# Mutational analysis of a minibinder against nitrogen regulatory protein P-II

The target was nitrogen regulatory protein P-II from Synergistales.

Target sequence: MLWIICNESIAEDVRDALEGNGVSGYTVWRGVLGTHIGHKTHWGDAIFPGHNWTFMVVDEEEHINGAIQRLKDMKGEDRYHRAGIKAYMQDVNAVV

Starting binder sequence: HNNRPSFRVRESMERDGETLEFELEGVAPNIESDITMLRVHISGVEQLIADAEAGKLNSEEALELSLEELKVMLKALKIALAEAEAEAAQ

All structures and changes in binding described here came from computation, not experiment.

## The binder's second strand and neighbouring helices

What E18H+P29A did, in essence, was leave predicted binding as it was, so the starting design remained the parent, the best design so far. On the binder's second strand, E18 had only grazed target H36, I37 and G38, whereas histidine rested against target I47. In the following loop, alanine gave up most of the proline's contact with target S24. The gain and loss may have cancelled, or both may have mattered little.

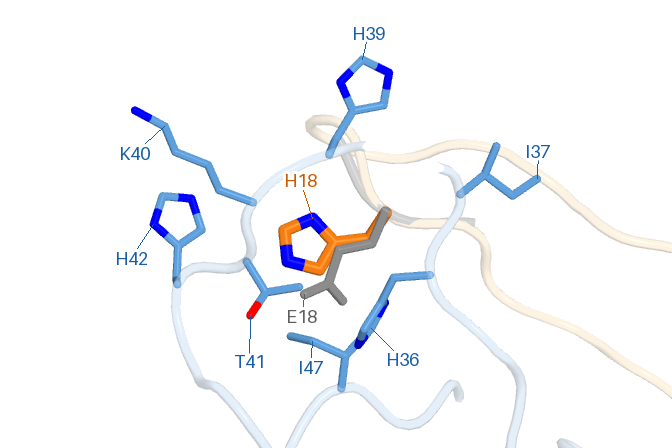
E18H near target H36, I37 and I47, with the old side chain in gray, the new one in orange and target residues in blue. Each close-up shows one of several predicted models, with close polar atoms joined by dashes; the text counts only contacts that most of the models share.

Introduced into the parent, R4E+E23R+E25R was a severe setback for predicted binding and was discarded. The candidate could not be placed reliably on the target. In the parent, loop residue R4 had no stable partner, while E23 and E25 formed backbone hydrogen bonds with target R30 and V28. E23 also made a salt bridge to R30, so reversing its charge plausibly turned attraction into repulsion.

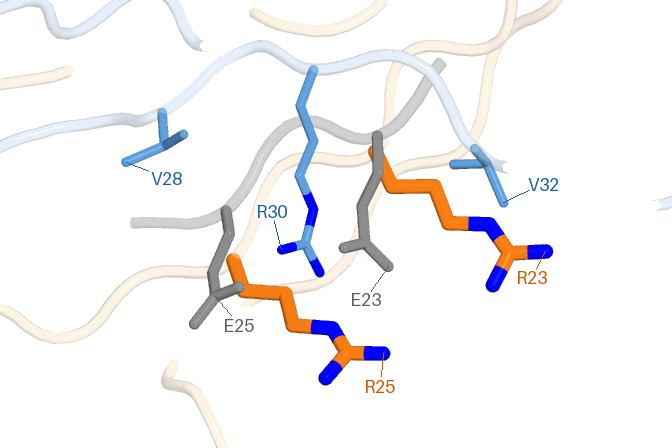
E23R and E25R overlaid on the parent's pose, with target V28, R30 and V32.

L24I+G44R+E61R was predicted to be detrimental to binding and was not kept. Strand residue 24 retained target W29 and added T27, while residue 61 in the second helix lost a faint contact with target K86. In the first helix, arginine lay against target M1 and Q90, but the glycine's backbone hydrogen bond to Q90 disappeared, as did the bond from binder H41 to the backbone of target M56. A long side chain at position 44 may have hindered the helix's close approach.

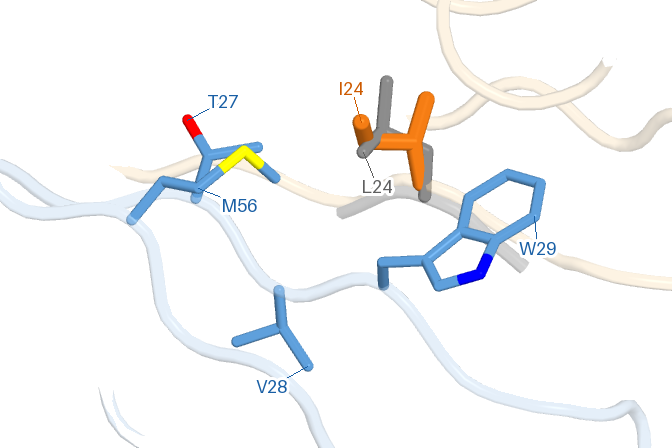
L24I beside target T27, W29 and M56.

The net prediction for V27I+E61L was unaffected binding, and the parent stood. Isoleucine, β-branched like valine, preserved the strand's backbone bond and packing with target Y26. Binder L61 reached target W3 and Y88, but binder L63 lost W3, suggesting that hydrophobic contact had largely been redistributed.

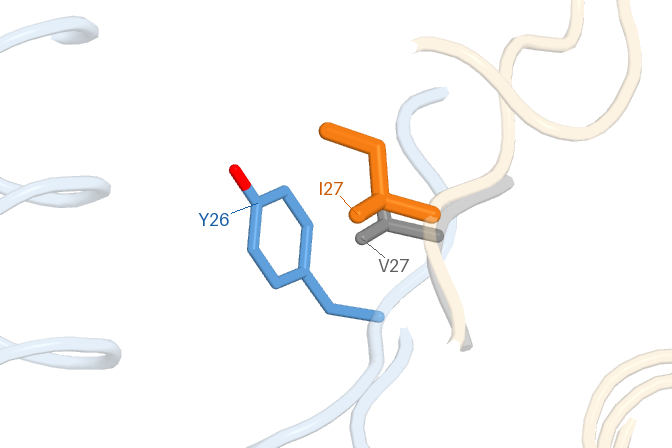
V27I beside target Y26.

E23F+L24F+E69W likely made the binder looser than its parent, according to the prediction, and was rejected. Binder F23 kept the backbone bond to target R30 and lay against R30 and V32, but could not form the salt bridge. F24 added target T27 to its W29 contact, and W69 in the third helix reached target F48 and P49, while binder V72 lost W29. The added aromatic surface apparently did not repay what was displaced.

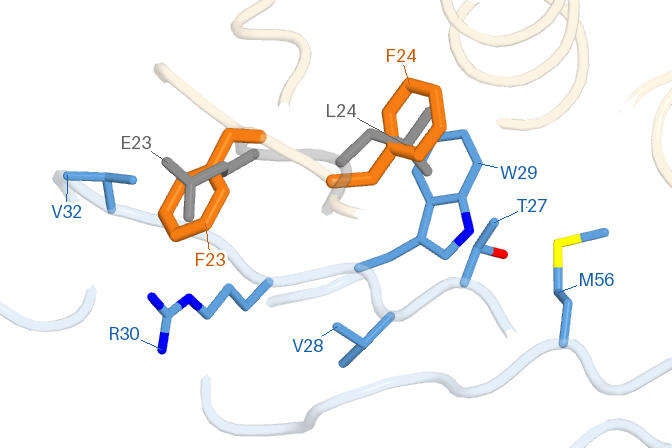
E23F and L24F with target T27, W29, R30 and V32.

E18Q+H41Y appeared to render the binder about as potent as the parent in modelled binding, and was not adopted. Glutamine shed the marginal contacts of E18. In the first helix, tyrosine kept the histidine's contacts with target M1, T27 and M56, including the bond to the M56 backbone, and extended to Y26 and V58. The hydrogen bond to T27 was lost, however, and binder M37 withdrew from Y26 and T27, perhaps offsetting the larger ring's reach.

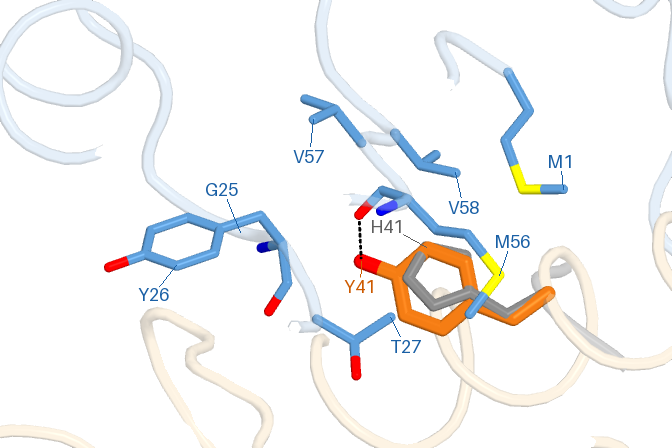
H41Y among target M1, Y26, T27, M56 and V58.

L20V+E21R essentially left predicted binding where it was, and the parent was retained. Binder residue 20 exchanged a glancing contact with target H36 for one with T35. R21 no longer nestled against target V32 but kept the backbone bond to it, consistent with strand pairing that relied little on this side chain.

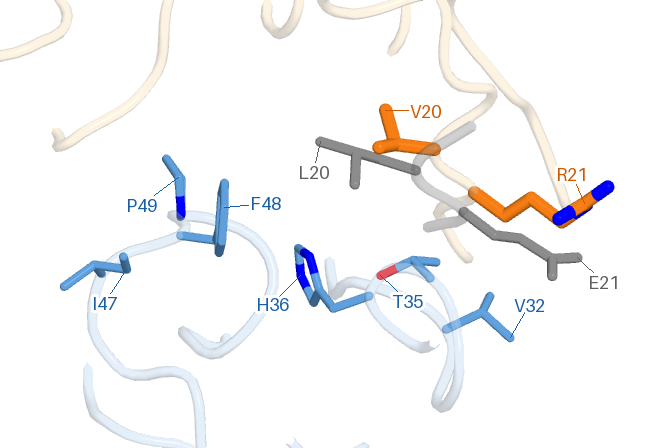
L20V and E21R near target V32, T35 and H36.

## The binder's helices and connecting loop

In the starting design, V40T+E64G+E83R was an improvement for predicted binding, and this candidate became the parent. Threonine, similar in shape to valine, maintained the first helix's contact with target V58. Position 83 in the third helix had no stable partner before or after. In the loop, G64 merely brushed target I47, surrendering a hydrogen bond to target N52 and a salt bridge to K86. Elsewhere, binder R10 gained target V32 and binder H41 lost its bond to the M56 backbone. These contacts did not explain the gain, and no single mutation could be credited.

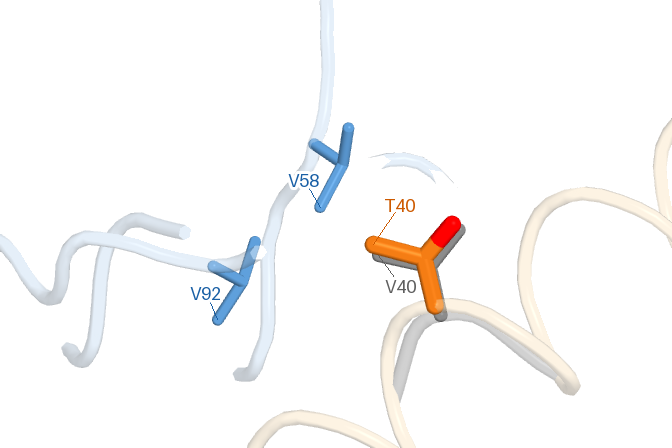
V40T with target V58 and V92.

## The strand pairing around target Y26 and W29

Applied to the new parent, F22I+R39K was predicted to harm binding and was dropped. Lysine preserved the first helix's contact with target V95. Binder F22 had spanned target W29, R30 and G31, whereas isoleucine touched W29 and W43, and binder E69 lost its hydrogen bond and packing with W29. A flat ring probably covered this stretch of target strand better than a branched side chain.

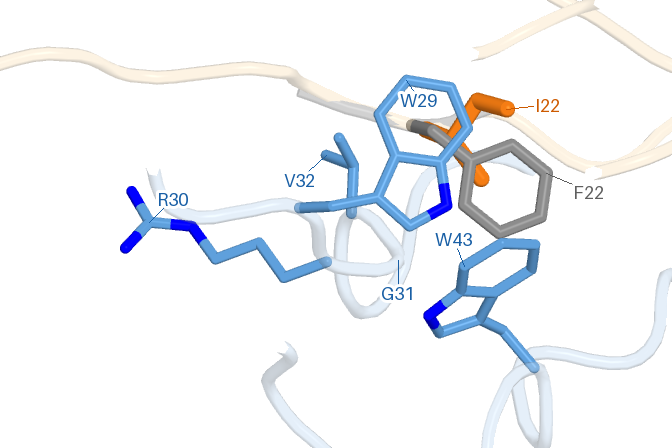
F22I beside target W29, R30, G31 and W43.

For E21D+A62G+L65E, the computed result was poorer binding, leaving the parent in place. Binder D21 kept its backbone bond to target V32 and added side-chain contact, while G62 lost a light touch on target I47. Loop residue L65 had skirted target W3, W29 and T54, but glutamate only grazed T41. A charge near that aromatic surface, or a flexible glycine in the second helix, may have been costly, though the contacts gave no clear answer.

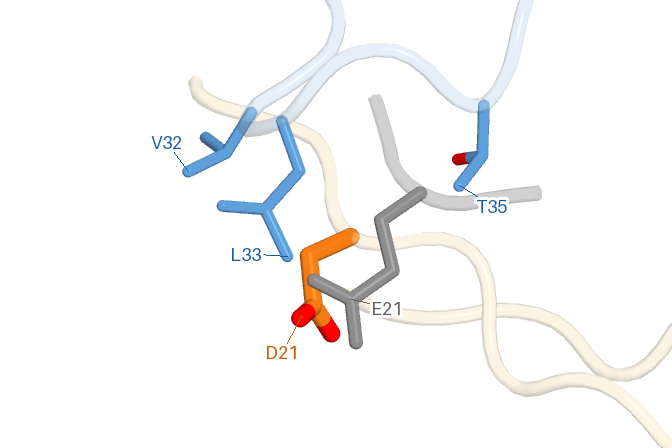
E21D near target V32, L33 and T35.

V27L+E60R+V72D was expected to make a looser binder than the parent and was set aside. L27 preserved the strand's interactions with target Y26, and R60 in the second helix gained a salt bridge to target D45. In the third helix, D72 still lay against target W29, placing a carboxylate where valine had offered a nonpolar surface. The cost of removing water from that charge may have outweighed the new bridge.

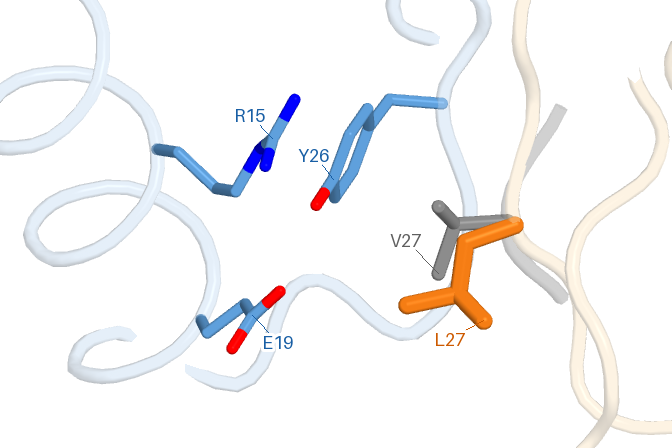
V27L with target R15, E19 and Y26.

F22Y+A28F appeared to render the binder less potent in modelled binding, so neither mutation was kept. Binder Y22 held target W29 and G31 but lost R30. Loop residue A28 had scarcely reached the target, whereas phenylalanine covered target G25, Y26 and T27, precisely the residues that binder M37 lost. The new ring thus seemed to compete with existing packing.

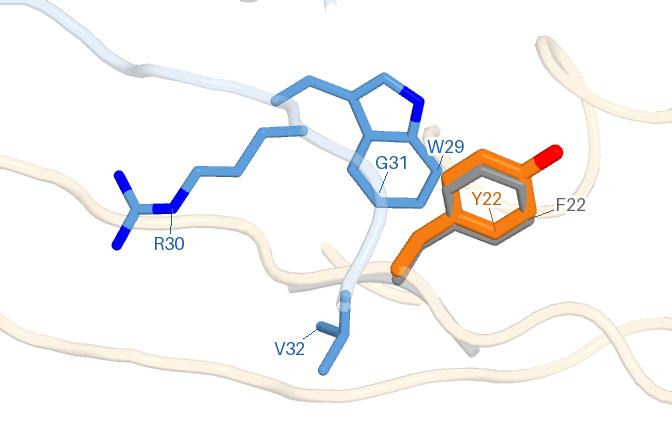
F22Y beside target W29, R30 and G31.

The effect of F22I+V27E was to reduce predicted binding, and the parent stayed. Of the phenylalanine's target partners, isoleucine retained only W29. Binder E27 kept the backbone bond to target Y26 but stopped packing against it and brought a negative charge close to target E19. Either mutation could have contributed.

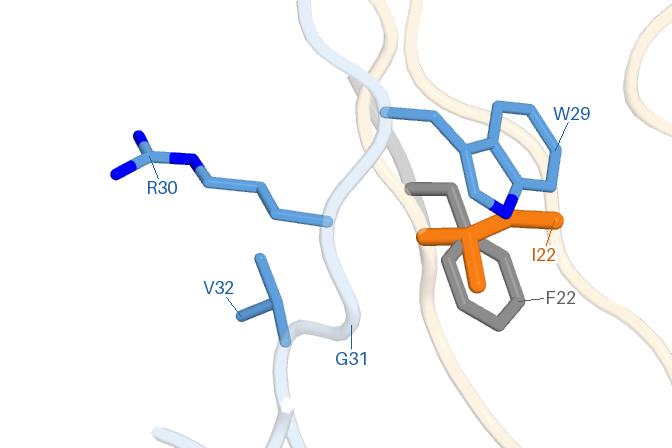
F22I with target W29, R30, G31 and V32.

Introduced together, F22I+H41S+M73I was a setback for predicted binding and was not carried forward. Binder I22 touched target W29 and R30 but not G31. H41 had contacted target M1, Y26, T27 and M56 and hydrogen-bonded to T27, whereas the small serine only skimmed M1 and V58. In the third helix, I73 kept target W29 and M56 but lacked the methionine's reach to W3. Together, the shorter side chains probably left the interface underfilled.

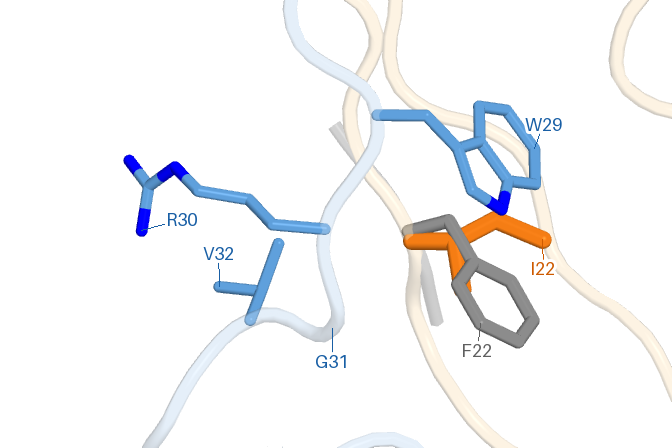
F22I alongside target W29 to V32.

## The binder's first helix and the adjoining strand

D34M+A52V was predicted to be beneficial for binding, and this candidate became the parent. Both positions lay in the first helix, and neither had a stable target contact before or after. Elsewhere, binder R4 gained a salt bridge to target E19 and a hydrogen bond to the backbone of target S24, while binder L48 lost target Q90. The more hydrophobic side chains may have altered the binder's own packing, but any such effect was indirect and could not be assigned to either mutation.

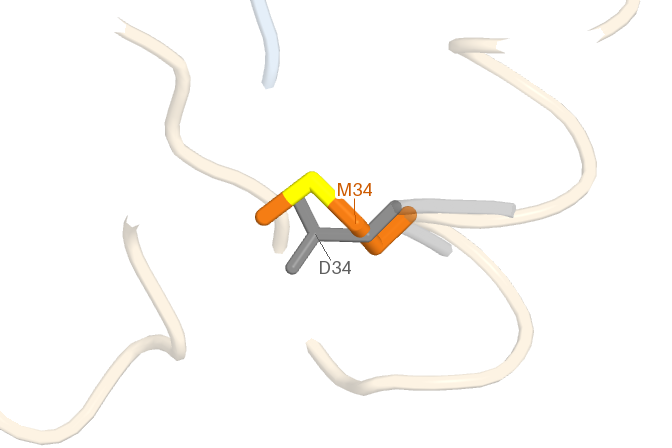
D34M, with no target residue near enough to be drawn.

The overall prediction for A28Q+G44P was much poorer binding, and the candidate was rejected. Binder Q28 settled against target G25 while binder M37 lost G25 and Y26, echoing A28F. P44 kept the backbone bond to target Q90 and added contact with M1 and V92. Proline lacks the amide hydrogen needed within a helix, however, and may have strained this one.

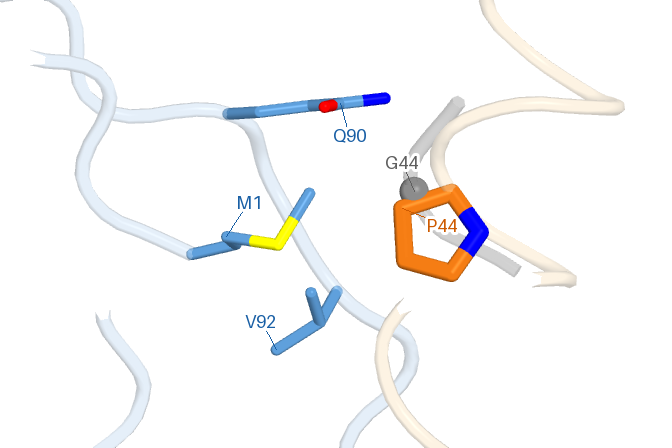
G44P with target M1, Q90 and V92.

E25W+Q47A likely made the binder neither tighter nor looser in the prediction, and the parent was unchanged. Binder W25 kept the backbone bond to target V28 and traded a salt bridge with target R15 for packing against R15, Y26, V28 and W53. Binder R10 also came near the like-charged target R30, and helix residue 47 remained at the fringe of target Q90. The wider packing may have balanced the poorer electrostatics.

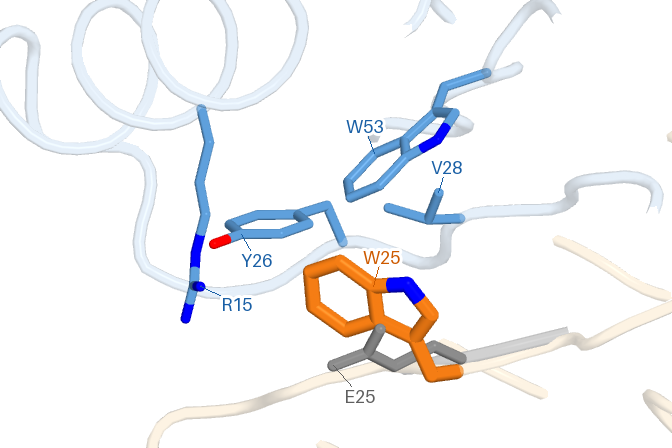
E25W among target R15, Y26, V28 and W53.

F22D+L38F appeared to render the binder far less potent in modelled binding and was discarded. No dependable bound arrangement emerged. In the parent, F22 had covered target W29, G31 and P49, while L38 in the first helix had only grazed target T27. A small charged residue probably suited the F22 site poorly, in keeping with the other replacements there, although added bulk at position 38 could also have interfered.

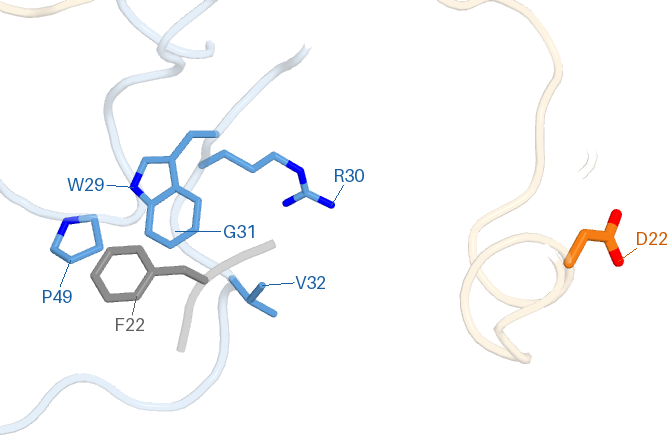
F22D overlaid on the parent's pose, with target W29, G31 and P49.

## The interface as a whole

The best design carried V40T+E64G+E83R and D34M+A52V, and its predicted binding was far better than that of the starting design, with a confidently modelled interface.

Final binder sequence: HNNRPSFRVRESMERDGETLEFELEGVAPNIESMITMLRTHISGVEQLIADVEAGKLNSEEALGLSLEELKVMLKALKIALARAEAEAAQ

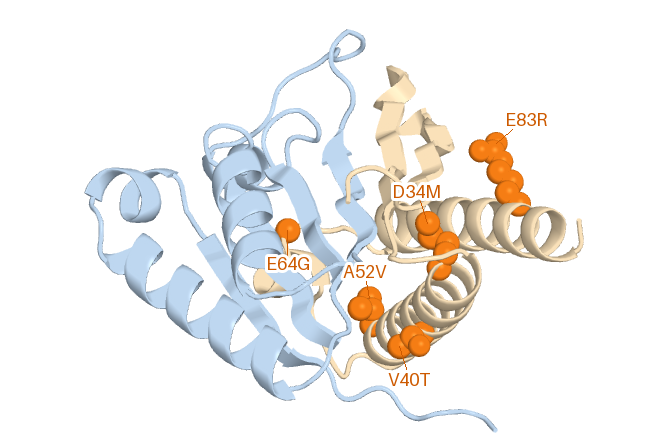
The final complex, with the target in pale blue, the binder in pale orange and side chains that differ from the start as orange spheres.

The predictions favored a binder whose strand residues 21, 23, 25 and 27 paired through the backbone with target V32, R30, V28 and Y26. Along that strand, they favored phenylalanine at 22 and leucine at 24 against target W29, glutamate at 23 opposite target R30, and valine or isoleucine at 27. Position 25 accepted glutamate or tryptophan. In the helices, they favored histidine or tyrosine at 41 over target T27 and M56, glycine at 44 beside target Q90, and nonpolar residues at 45, 48, 63, 72 and 73 across target W3, W29 and Y88.

Because mutations came in groups, these preferences remained inferences. Candidates fared worse when they replaced binder F22, L24, E23 or G44, enlarged A28 at the expense of M37, shortened H41 and M73, or put acidic residues at 27, 65 or 72. Extra contact alone was no guarantee of benefit. The predictions instead favored keeping the strand pairing and hydrophobic centre intact while varying positions at or beyond the edge of the interface.